Design review: a 72-residue minibinder against an NlpC/P60 domain

The target was an NlpC/P60 domain-containing protein from an Actinomycetes bacterium, belonging to a family best known for enzymes that cut bacterial cell-wall peptides.
Target sequence: MATRQQEVDKALTLRRQIKSTYEQLQRKLVTAQGVAQTHGTGRDGKAALAWGMKFVGSGANYDGLCLGFVDDAYAPPGGRMPTAIAQWYRTKSAGVAHPKNRNPPVGAQVFWWSGNPAKHVAIYAGGGMVLTTGAEGGRVGLVTMEHLDGYGPYLGWADAYYG
The binder began from this sequence.
Starting design: MLEMYYIRVFDPEEDEYLHLSVYISDDKIVMVVFPEDNPKGVKVRQFKSEEELIKVLSKILSKSTEVEVKVQ

The predicted pose of the binder on its target:
């Protein structure tokens, strides 16, 4: 059997290999696809996700406030809409929405026609994952896009547009 | 700052592909796992340190016969 030190050394080697490979791919992603564009925000999509990660498993203050959470993550100086569906329609009017497209860039706003009159919005976190209110226990959390398909029809994704 | 890693592995004991999404930020270290055949079956795990993450990730990878770094 491998010793504990041998298993730690193997894990560190794998971690470095994974990190090195991802750093090369991230450089390509920045040049080829990148993070979703933002308009009139205080944070870009990657920074918005980093901010939102603070609330995974503990974000009680955002229960029922899907757009409020997303807005706070992007920290726009103004231009907040009253509902997720109003934000969706604004992104369509601004020409930055991509209806029905299921391949969003990291940091995009992603929308569902949920049963709630305000509908639903989350932040695309890559890998098929979304950062959303109303996840496990009603808190902010990471779930798949397929999980949110259970809320209702997927509308599409858009740039974070606030003016 | 946020590091994001997306990994697809094959677990031969369970005969299934798993998708791992790893998020490392200043405040949180999170790994999400879901089966390719059941993407609603998400399991989320938080870690207190990168060392704890690496121990768990190493265990998963050591069981796997196929490892693919995903582009996203």
């Amino acid at each position: 059997m491998a010793t504990r030190q041998q298993e730690v050394d193997k894990a560190l080697t794998l971690r470095r290999q994974i990190k090195s490979t991802y750093e090369q791919l991230q450089r390509k992603l920045v040049t080829a696809q990148g993070v979703a564009q933002t308009h009139g925000t205080g944070r870009d999509g990657k920074a918005a996700l980093a901010w939102g990660m603070k609330f995974v498993g503990s974000g009680a203050n955002y229960d029922g406030l899907c757009l409020g959470f997303v807005d706070d993550a992007y920290a726009p100086p103004g231009g907040r809409m009253p509902t997720a569906i109003a934000q969706w329609y604004r992104t369509k009017s601004a020409g930055v929405a991509h209806p029905k497209n299921r391949n969003p860039p990291v940091g995009a706003q992603v929308f569902w026609w949920s049963g709630n009159p305000a509908k639903h919005v989350a932040i695309y976190a890559g890998g098929g994952m979304v950062l959303t209110t109303g996840a496990e226990g009603g808190r902010v959390g990471l779930v798949t896009m397929e999980h949110l398909d259970g809320y209702g029809p997927y509308l599409g994704w858009a740039d974070a547009y606030y003016g | 700052m946020l590091e994001m890693y997306y990994i697809r592995v094959f677990d031969p004991e369970e005969d299934e592909y798993l998708h791992l999404s790893v998020y490392i930020s200043d405040d949180k270290i999170v790994m999400v796992v879901f089966p390719e055949d059941n993407p609603k079956g998400v399991k989320v795990r938080q870690f207190k340190s990168e060392e704890e993450l690496i121990k768990v990730l190493s265990k998963i990878l050591s069981k796997s016969t196929e490892v693919e770094v995903k582009v996203q």

Every structure here was modelled, and every verdict on binding comes from a score computed on a predicted interface; nothing was measured at the bench.

In the starting model, the binder laid its strands and one helix across several parts of the target. Its first strand and neighboring loop ran along the target's helices and glycine-rich turn: Leu2 touched the target's Leu49, Met4 reached Lys46 and Val106, and Tyr6 met Tyr22, Gly126 and Gly127 while its side chain hydrogen-bonded to the backbone of Ala125. Tyr23, Val32, Phe34 and Val42 covered a greasy patch around the target's Met129, Leu142 and Thr144. On the binder's helix, Glu50 formed a salt bridge with the target's Arg15, as did Glu3 on the first strand. Val69 and Val71, on the last strand, lay against Tyr22, Leu25 and Leu29.

1. The first candidate carried valine in place of Ile24 and aspartate in place of Glu50. The pair was disfavored by the calculation, and the starting design remained the running best. Ile24, on the second strand, had only grazed the target's Arg15, and Val24 had no lasting contact. Asp50, on the helix, kept the salt bridge with Arg15. Both changes shortened a side chain, but the small contact differences do not really explain the drop, and the two effects cannot be separated.

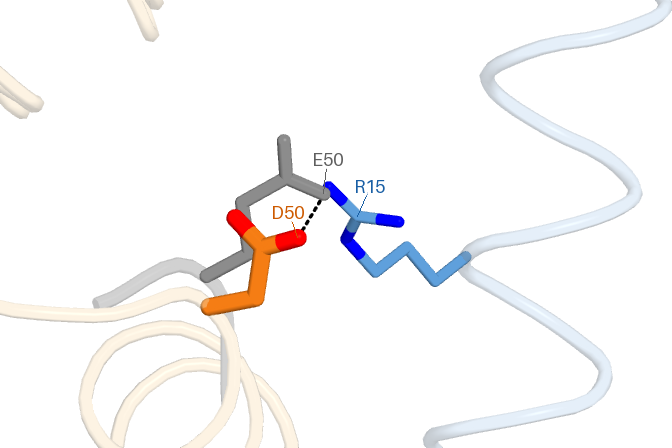
Aspartate in place of the binder's Glu50, shown in orange over the old gray side chain, with the target's Arg15 in blue. These views use one predicted model apiece and draw its polar contacts as dashes; the text goes by what most predictions agree on, which may be fewer bonds.

2. The next candidate had a single replacement, asparagine in place of Gln72 at the end of the last strand. It was predicted to weaken binding, so the running best was unchanged. Gln72 had made only light contact with the target's Val106, Tyr124, Gly126 and Gly127. Asn72 appeared better connected: its side chain hydrogen-bonded to the backbone of Gln33, its own backbone bonded to Lys46, and it rested on Val106. Elsewhere, however, Tyr6 lost its contact with Tyr22, and Val71 lost Leu29. Those losses may have outweighed the local gains, though the contacts alone do not settle it.

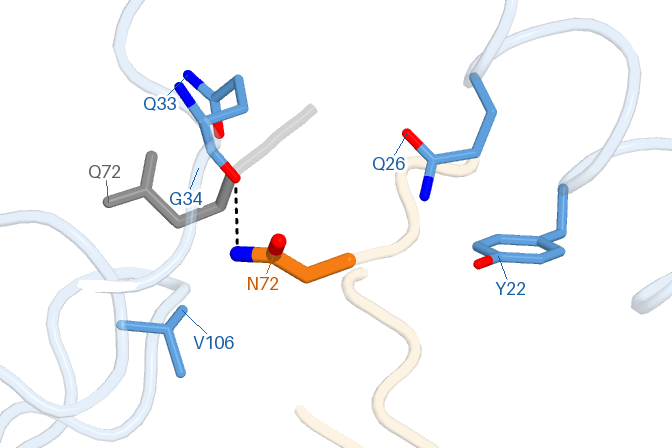
Asparagine in place of the binder's Gln72, near the target's Tyr22, Gln26, Gln33, Gly34 and Val106.

3. Four replacements came together on the starting design: isoleucine in place of Leu2, threonine in place of Ser25, isoleucine in place of Val30 and isoleucine in place of Val71. Together they were expected to enhance affinity, and this candidate became the running best. Leu2 had touched only Leu49; Ile2 reached Lys46, Leu49, Ala50 and Met53 on the same target helix. Thr25, in a nearby loop, settled against Ala50 and Met53, where Ser25 had merely brushed Met53. Ile30 gained firm contact with Met53, Val56 and Leu142. Ile71 exchanged Leu25 and Leu29 for Tyr22, and Tyr23 lost Met129. A plausible reason is the extra nonpolar surface at positions 25 and 30, but no single replacement can be credited.

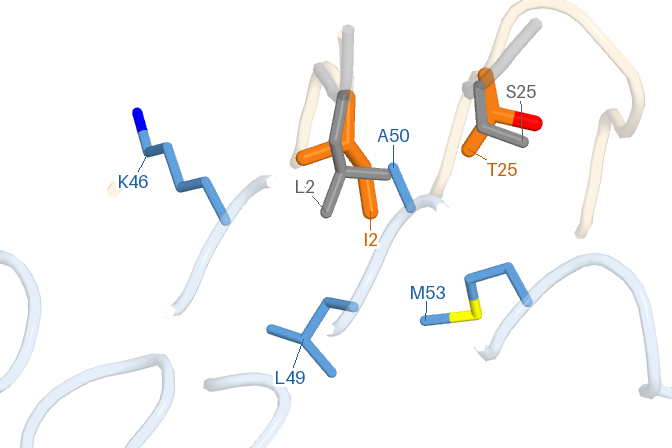
Isoleucine in place of the binder's Leu2 and threonine in place of Ser25, beside the target's Lys46, Leu49, Ala50 and Met53.

4. On that new background, a candidate combined phenylalanine in place of Ile2 with lysine in place of Phe34. The predicted effect was strongly negative, and the running best stayed. Phe2 kept Lys46, Leu49 and Ala50 but lost Met53. Phe34, on the third strand, had covered the target's Met129 and Thr144; Lys34 gave up both and hydrogen-bonded through its side chain to the backbone of Gly127. Pro39 also lost its contacts with Thr144 and Glu146. Placing a charged side chain where an aromatic ring had met Met129 probably cost more than the new bond returned, although Phe2 may share the blame.

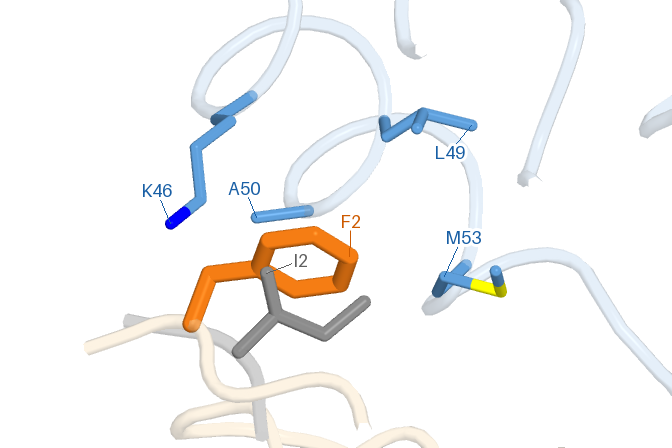
Phenylalanine in place of the binder's Ile2, with the target's Lys46, Leu49, Ala50 and Met53.

5. Aspartate in place of Glu50 returned, this time with methionine in place of Ile71. The calculation saw essentially no change in predicted affinity, and the candidate was not carried forward. Asp50 again held the salt bridge with Arg15. Met71, on the last strand, kept Tyr22, added Lys19 and formed a backbone hydrogen bond with Tyr22, while Ile30 lost Leu142. Both replacements preserved the general character of the side chain, charged at 50 and nonpolar at 71, which may be why so little moved.

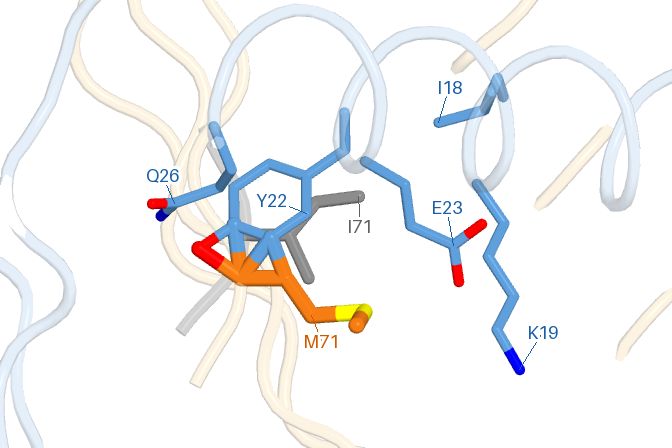
Methionine in place of the binder's Ile71, near the target's Ile18, Lys19, Tyr22, Glu23 and Gln26.

6. Tryptophan then went in place of both Ile2 and Ser21. This candidate was strongly disfavored by the calculation, leaving the running best as it was. Ile2 had been nestled among Lys46, Leu49, Ala50 and Met53, while Ser21, on the second strand, only skimmed Gly126, Gly127 and Met129. The model did not settle on a reliable arrangement, so there are no new contacts to interpret. Two much larger side chains may simply have been hard to fit, but which one mattered more is unknown.

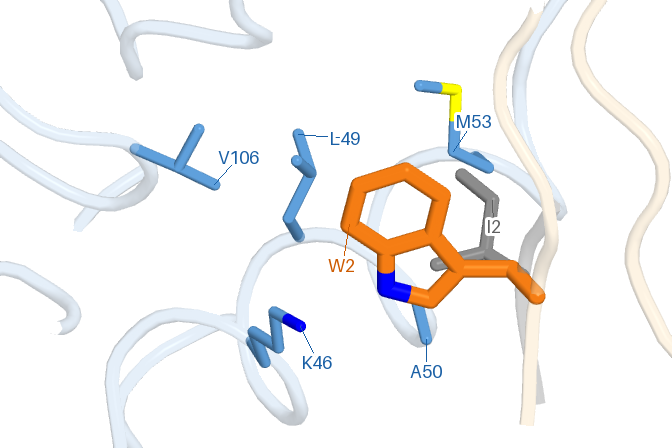
Tryptophan in place of the binder's Ile2, with the target's Lys46, Leu49, Ala50, Met53 and Val106.

7. Another candidate joined phenylalanine in place of Ile2, leucine in place of Glu3, threonine in place of Ile24 and lysine in place of Glu50. It was predicted to weaken binding greatly, and the running best held. Before the change, Glu3 made salt bridges with Arg15 and Lys19, and Glu50 made one with Arg15. Leu3 cannot form such a bridge, and Lys50 would set positive charge near positive charge. That loss of charge pairing is a reasonable suspect, but the model again gave no trustworthy placement, and the four effects remain tangled.

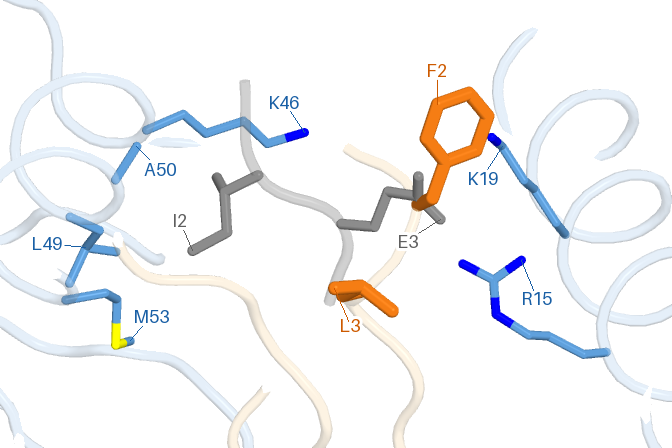
Phenylalanine in place of the binder's Ile2 and leucine in place of Glu3, around the target's Arg15, Lys19, Lys46, Leu49, Ala50 and Met53.

8. Next came serine in place of Thr25, aspartate in place of Phe34, serine in place of Lys40 and arginine in place of Gln46. The predicted effect was negative by a wide margin, so none was kept. Ser25 retained only a faint touch on Met53, and Asp34 only a faint one on Thr144. Ser40 lost Glu146, which Lys40 had reached from its loop. Gln46, on the fourth strand, had used its side chain to hydrogen-bond to the backbone of Val56; Arg46 just grazed Val56 and Gly57. The small, charged Asp34 is a poor match for the nonpolar surface Phe34 had covered, a likely contributor among several losses.

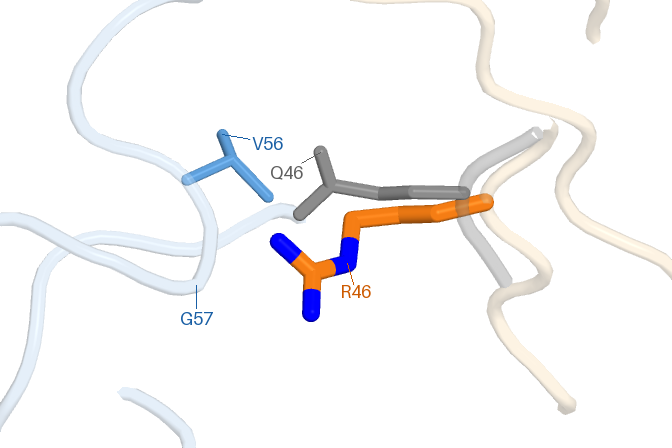
Arginine in place of the binder's Gln46, near the target's Val56 and Gly57.

9. A single replacement followed: isoleucine in place of Val69 on the last strand. Predicted affinity was practically unaffected, and the running best was retained. Val69 had lightly touched the target's Ile18, whereas Ile69 rested on Tyr22. Tyr6 also gained contact with Ala125, but Glu3 lost its salt bridge with Lys19, Tyr5 lost Lys19 and Ile54 lost Leu12. One nonpolar side chain had replaced another, and the gains and losses may have roughly canceled.

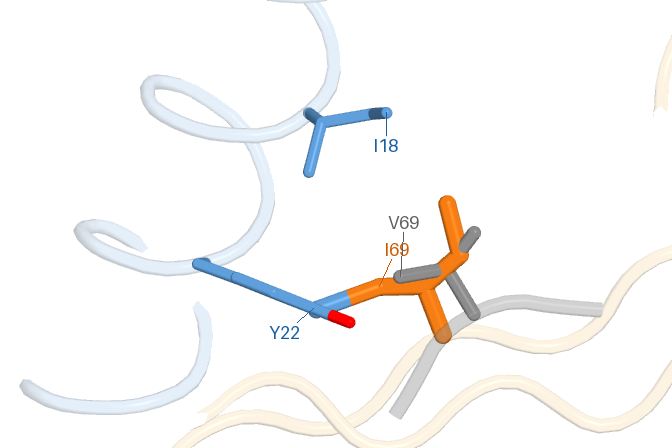
Isoleucine in place of the binder's Val69, with the target's Ile18 and Tyr22.

10. Two first-strand positions changed together, with tryptophan in place of Met4 and glutamate in place of Tyr6. The calculation disfavored this candidate heavily, and the running best did not change. Met4 had sat against Lys46 and Val106; Tyr6 had covered Gly126 and Gly127 and hydrogen-bonded through its side chain to the backbone of Ala125. No dependable pose emerged for the replacements. Glu6 removed an aromatic ring and introduced a charge, a probable handicap, but the bulkier Trp4 cannot be ruled out as the cause.

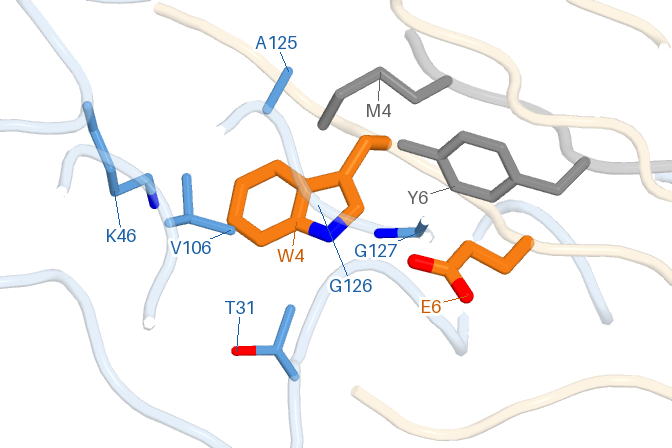
Tryptophan in place of the binder's Met4 and glutamate in place of Tyr6, near the target's Thr31, Lys46, Val106, Ala125, Gly126 and Gly127.

11. Position 6 was then changed alone, to phenylalanine in place of Tyr6. This was predicted to strengthen binding, and the candidate became the running best. Phe6 gave up the side-chain hydrogen bond to Ala125 but lay against Gln33, Val106, Ala125, Gly126 and Gly127. Met4 gained Leu49, while Glu3 and Tyr5 lost Lys19 and Ile30 lost Leu142. The likely reason is that a wholly nonpolar ring suited this spot better than one carrying a hydroxyl.

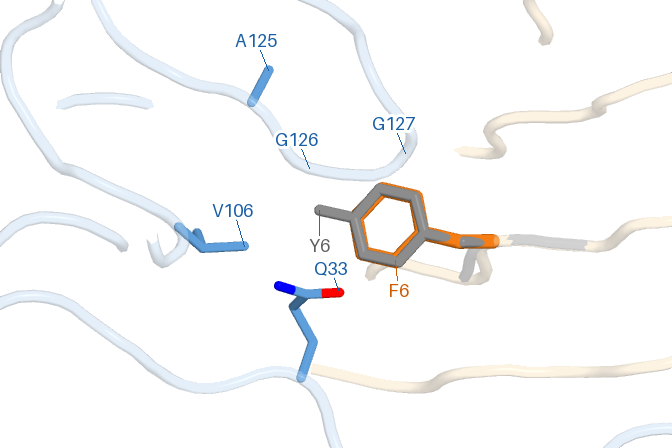
Phenylalanine in place of the binder's Tyr6, among the target's Gln33, Val106, Ala125, Gly126 and Gly127.

12. With Phe6 in place, a candidate brought glutamate in place of Asp27 and alanine in place of Val42. Its predicted binding was about level with the running best, which stayed. Glu27 kept the loop contact with Lys54, consistent with its unchanged negative charge. Ala42, in another loop, lost Met129 and only lightly met Thr144, and Met4 lost Leu49. The trimmed contact at 42 carried no visible penalty in this pairing.

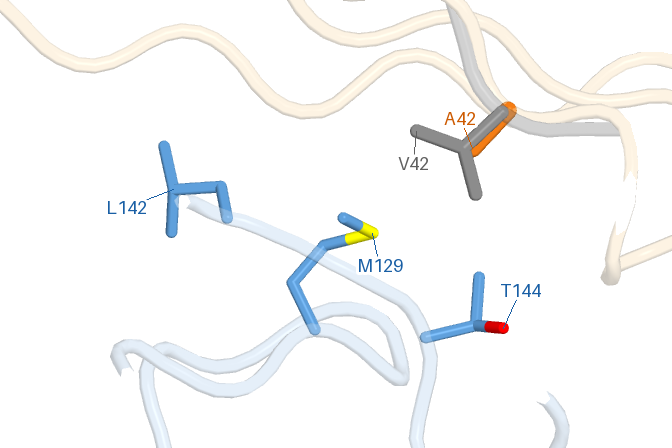
Alanine in place of the binder's Val42, beside the target's Met129, Leu142 and Thr144.

13. Two helix positions changed next, with tyrosine in place of Glu50 and isoleucine in place of Leu61. The pair was expected to reduce affinity, so the running best was kept. In this background Glu50 no longer bridged to Arg15 and only skimmed Ile18 and Tyr22. Tyr50 hydrogen-bonded to Arg15 and rested against it, yet Ile61 lost the contact Leu61 had made with Leu25. That lost nonpolar contact may have outweighed the gain, though the pair was not separated.

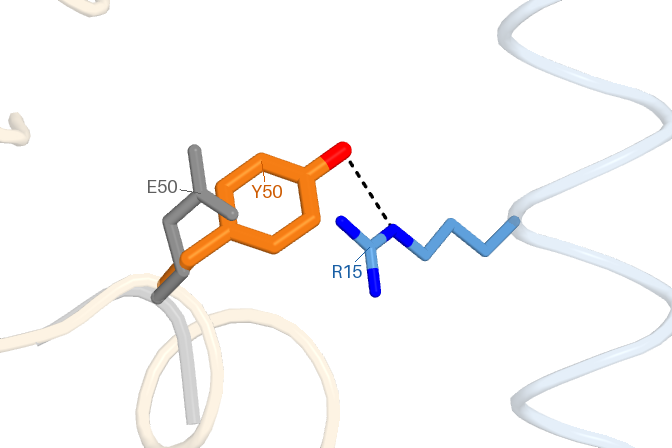
Tyrosine in place of the binder's Glu50, with the target's Arg15.

14. Four replacements arrived at once: phenylalanine in place of Tyr23, alanine in place of Val42, threonine in place of Ile54 and aspartate in place of Glu68. Predicted binding fell, and the running best survived. Phe23 kept Met53, Ala125 and Leu142 and added Met129, but lost the side-chain hydrogen bonds to the backbone of Ala125 and Gly126. Thr54, on the helix, exchanged Ile18, Thr21 and Tyr22 for Arg15. Asp68 lost Val30, and Ala42 again lost Met129. The missing hydroxyl at 23 is one likely cost, but the shares cannot be divided.

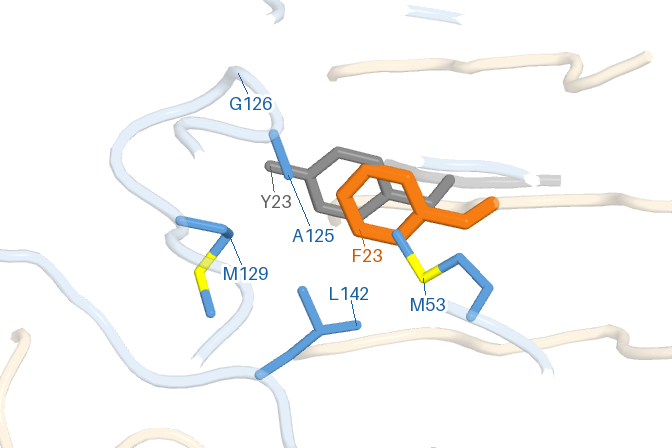
Phenylalanine in place of the binder's Tyr23, near the target's Met53, Ala125, Gly126, Met129 and Leu142.

15. Threonine in place of Glu50 was paired with glutamate in place of Gln72. The predicted effect was negative, and neither was carried forward. Thr50 lost even the light contact Glu50 had made. Gln72 had by now hydrogen-bonded through its side chain to the backbone of Gln33 and rested on Gln33, Val35, Lys46 and Val106; Glu72 kept only a backbone bond to Lys46. Losing that group of contacts is the more visible change, though position 50 may also have contributed.

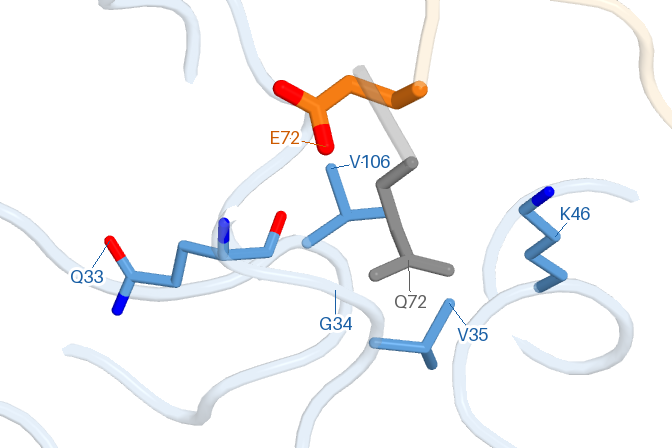
Glutamate in place of the binder's Gln72, among the target's Gln33, Gly34, Val35, Lys46 and Val106.

16. The last candidate placed arginine in place of Glu3 and tyrosine in place of Phe34. It was favored by the calculation and became the running best. Arg3 barely met Tyr22, where Glu3 had no lasting contact. Tyr34 kept Met129 and Thr144 and added a side-chain hydrogen bond to the backbone of Gly127. Retaining the ring while gaining a polar contact probably helped, although Arg3 was never tested apart from it.

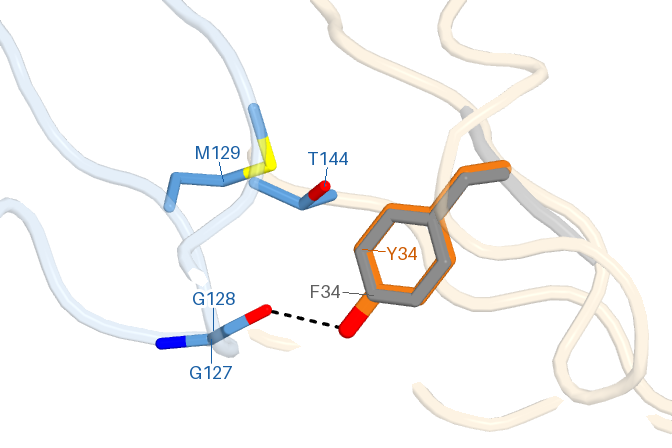
Tyrosine in place of the binder's Phe34, with the target's Gly127, Gly128, Met129 and Thr144.

This last candidate was the overall best, with predicted binding far stronger than that of the starting design.
Final design: MIRMYFIRVFDPEEDEYLHLSVYITDDKIIMVVYPEDNPKGVKVRQFKSEEELIKVLSKILSKSTEVEVKIQ

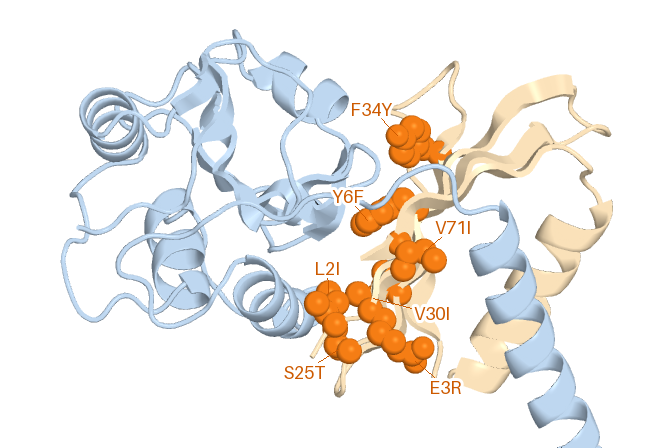
The final complex, with the target in pale blue, the binder in pale orange and the side chains that differ from the start as orange spheres.

What this target wants from a binder

The predictions favor a nonpolar first strand and a third strand that is aromatic where it meets Met129. The clearest lesson is at binder position 6, where phenylalanine alone improved on tyrosine beside Val106 and the glycine-rich turn; glutamate fared badly there, but only alongside Trp4. At position 34, an aromatic side chain suits Met129 and Thr144, and tyrosine can also bond to Gly127. Lysine and aspartate there both appeared in heavily disfavored groups.

Position 2 faces the target helix containing Leu49 and Met53. Isoleucine belonged to a favored group, while phenylalanine and tryptophan appeared only in poor ones, so a compact nonpolar side chain looks safest. Threonine at 25 and isoleucine at 30 support the same area, with credit still shared. Tyrosine at 23 offers both a ring and hydrogen bonds, and its loss is best avoided.

Glutamine at 72 deserves keeping: asparagine alone weakened predicted binding, and glutamate did no better in a pair. Positions 69 and 71 tolerated other nonpolar side chains. Position 50 is less clear, since aspartate was neutral in one pairing and poor in another, while lysine, tyrosine and threonine all sat in disfavored groups. Keeping glutamate there is the cautious choice. Above all, the predictions warn against putting charge into the nonpolar patches at 6 and 34, or bulk at 2, without testing each change alone.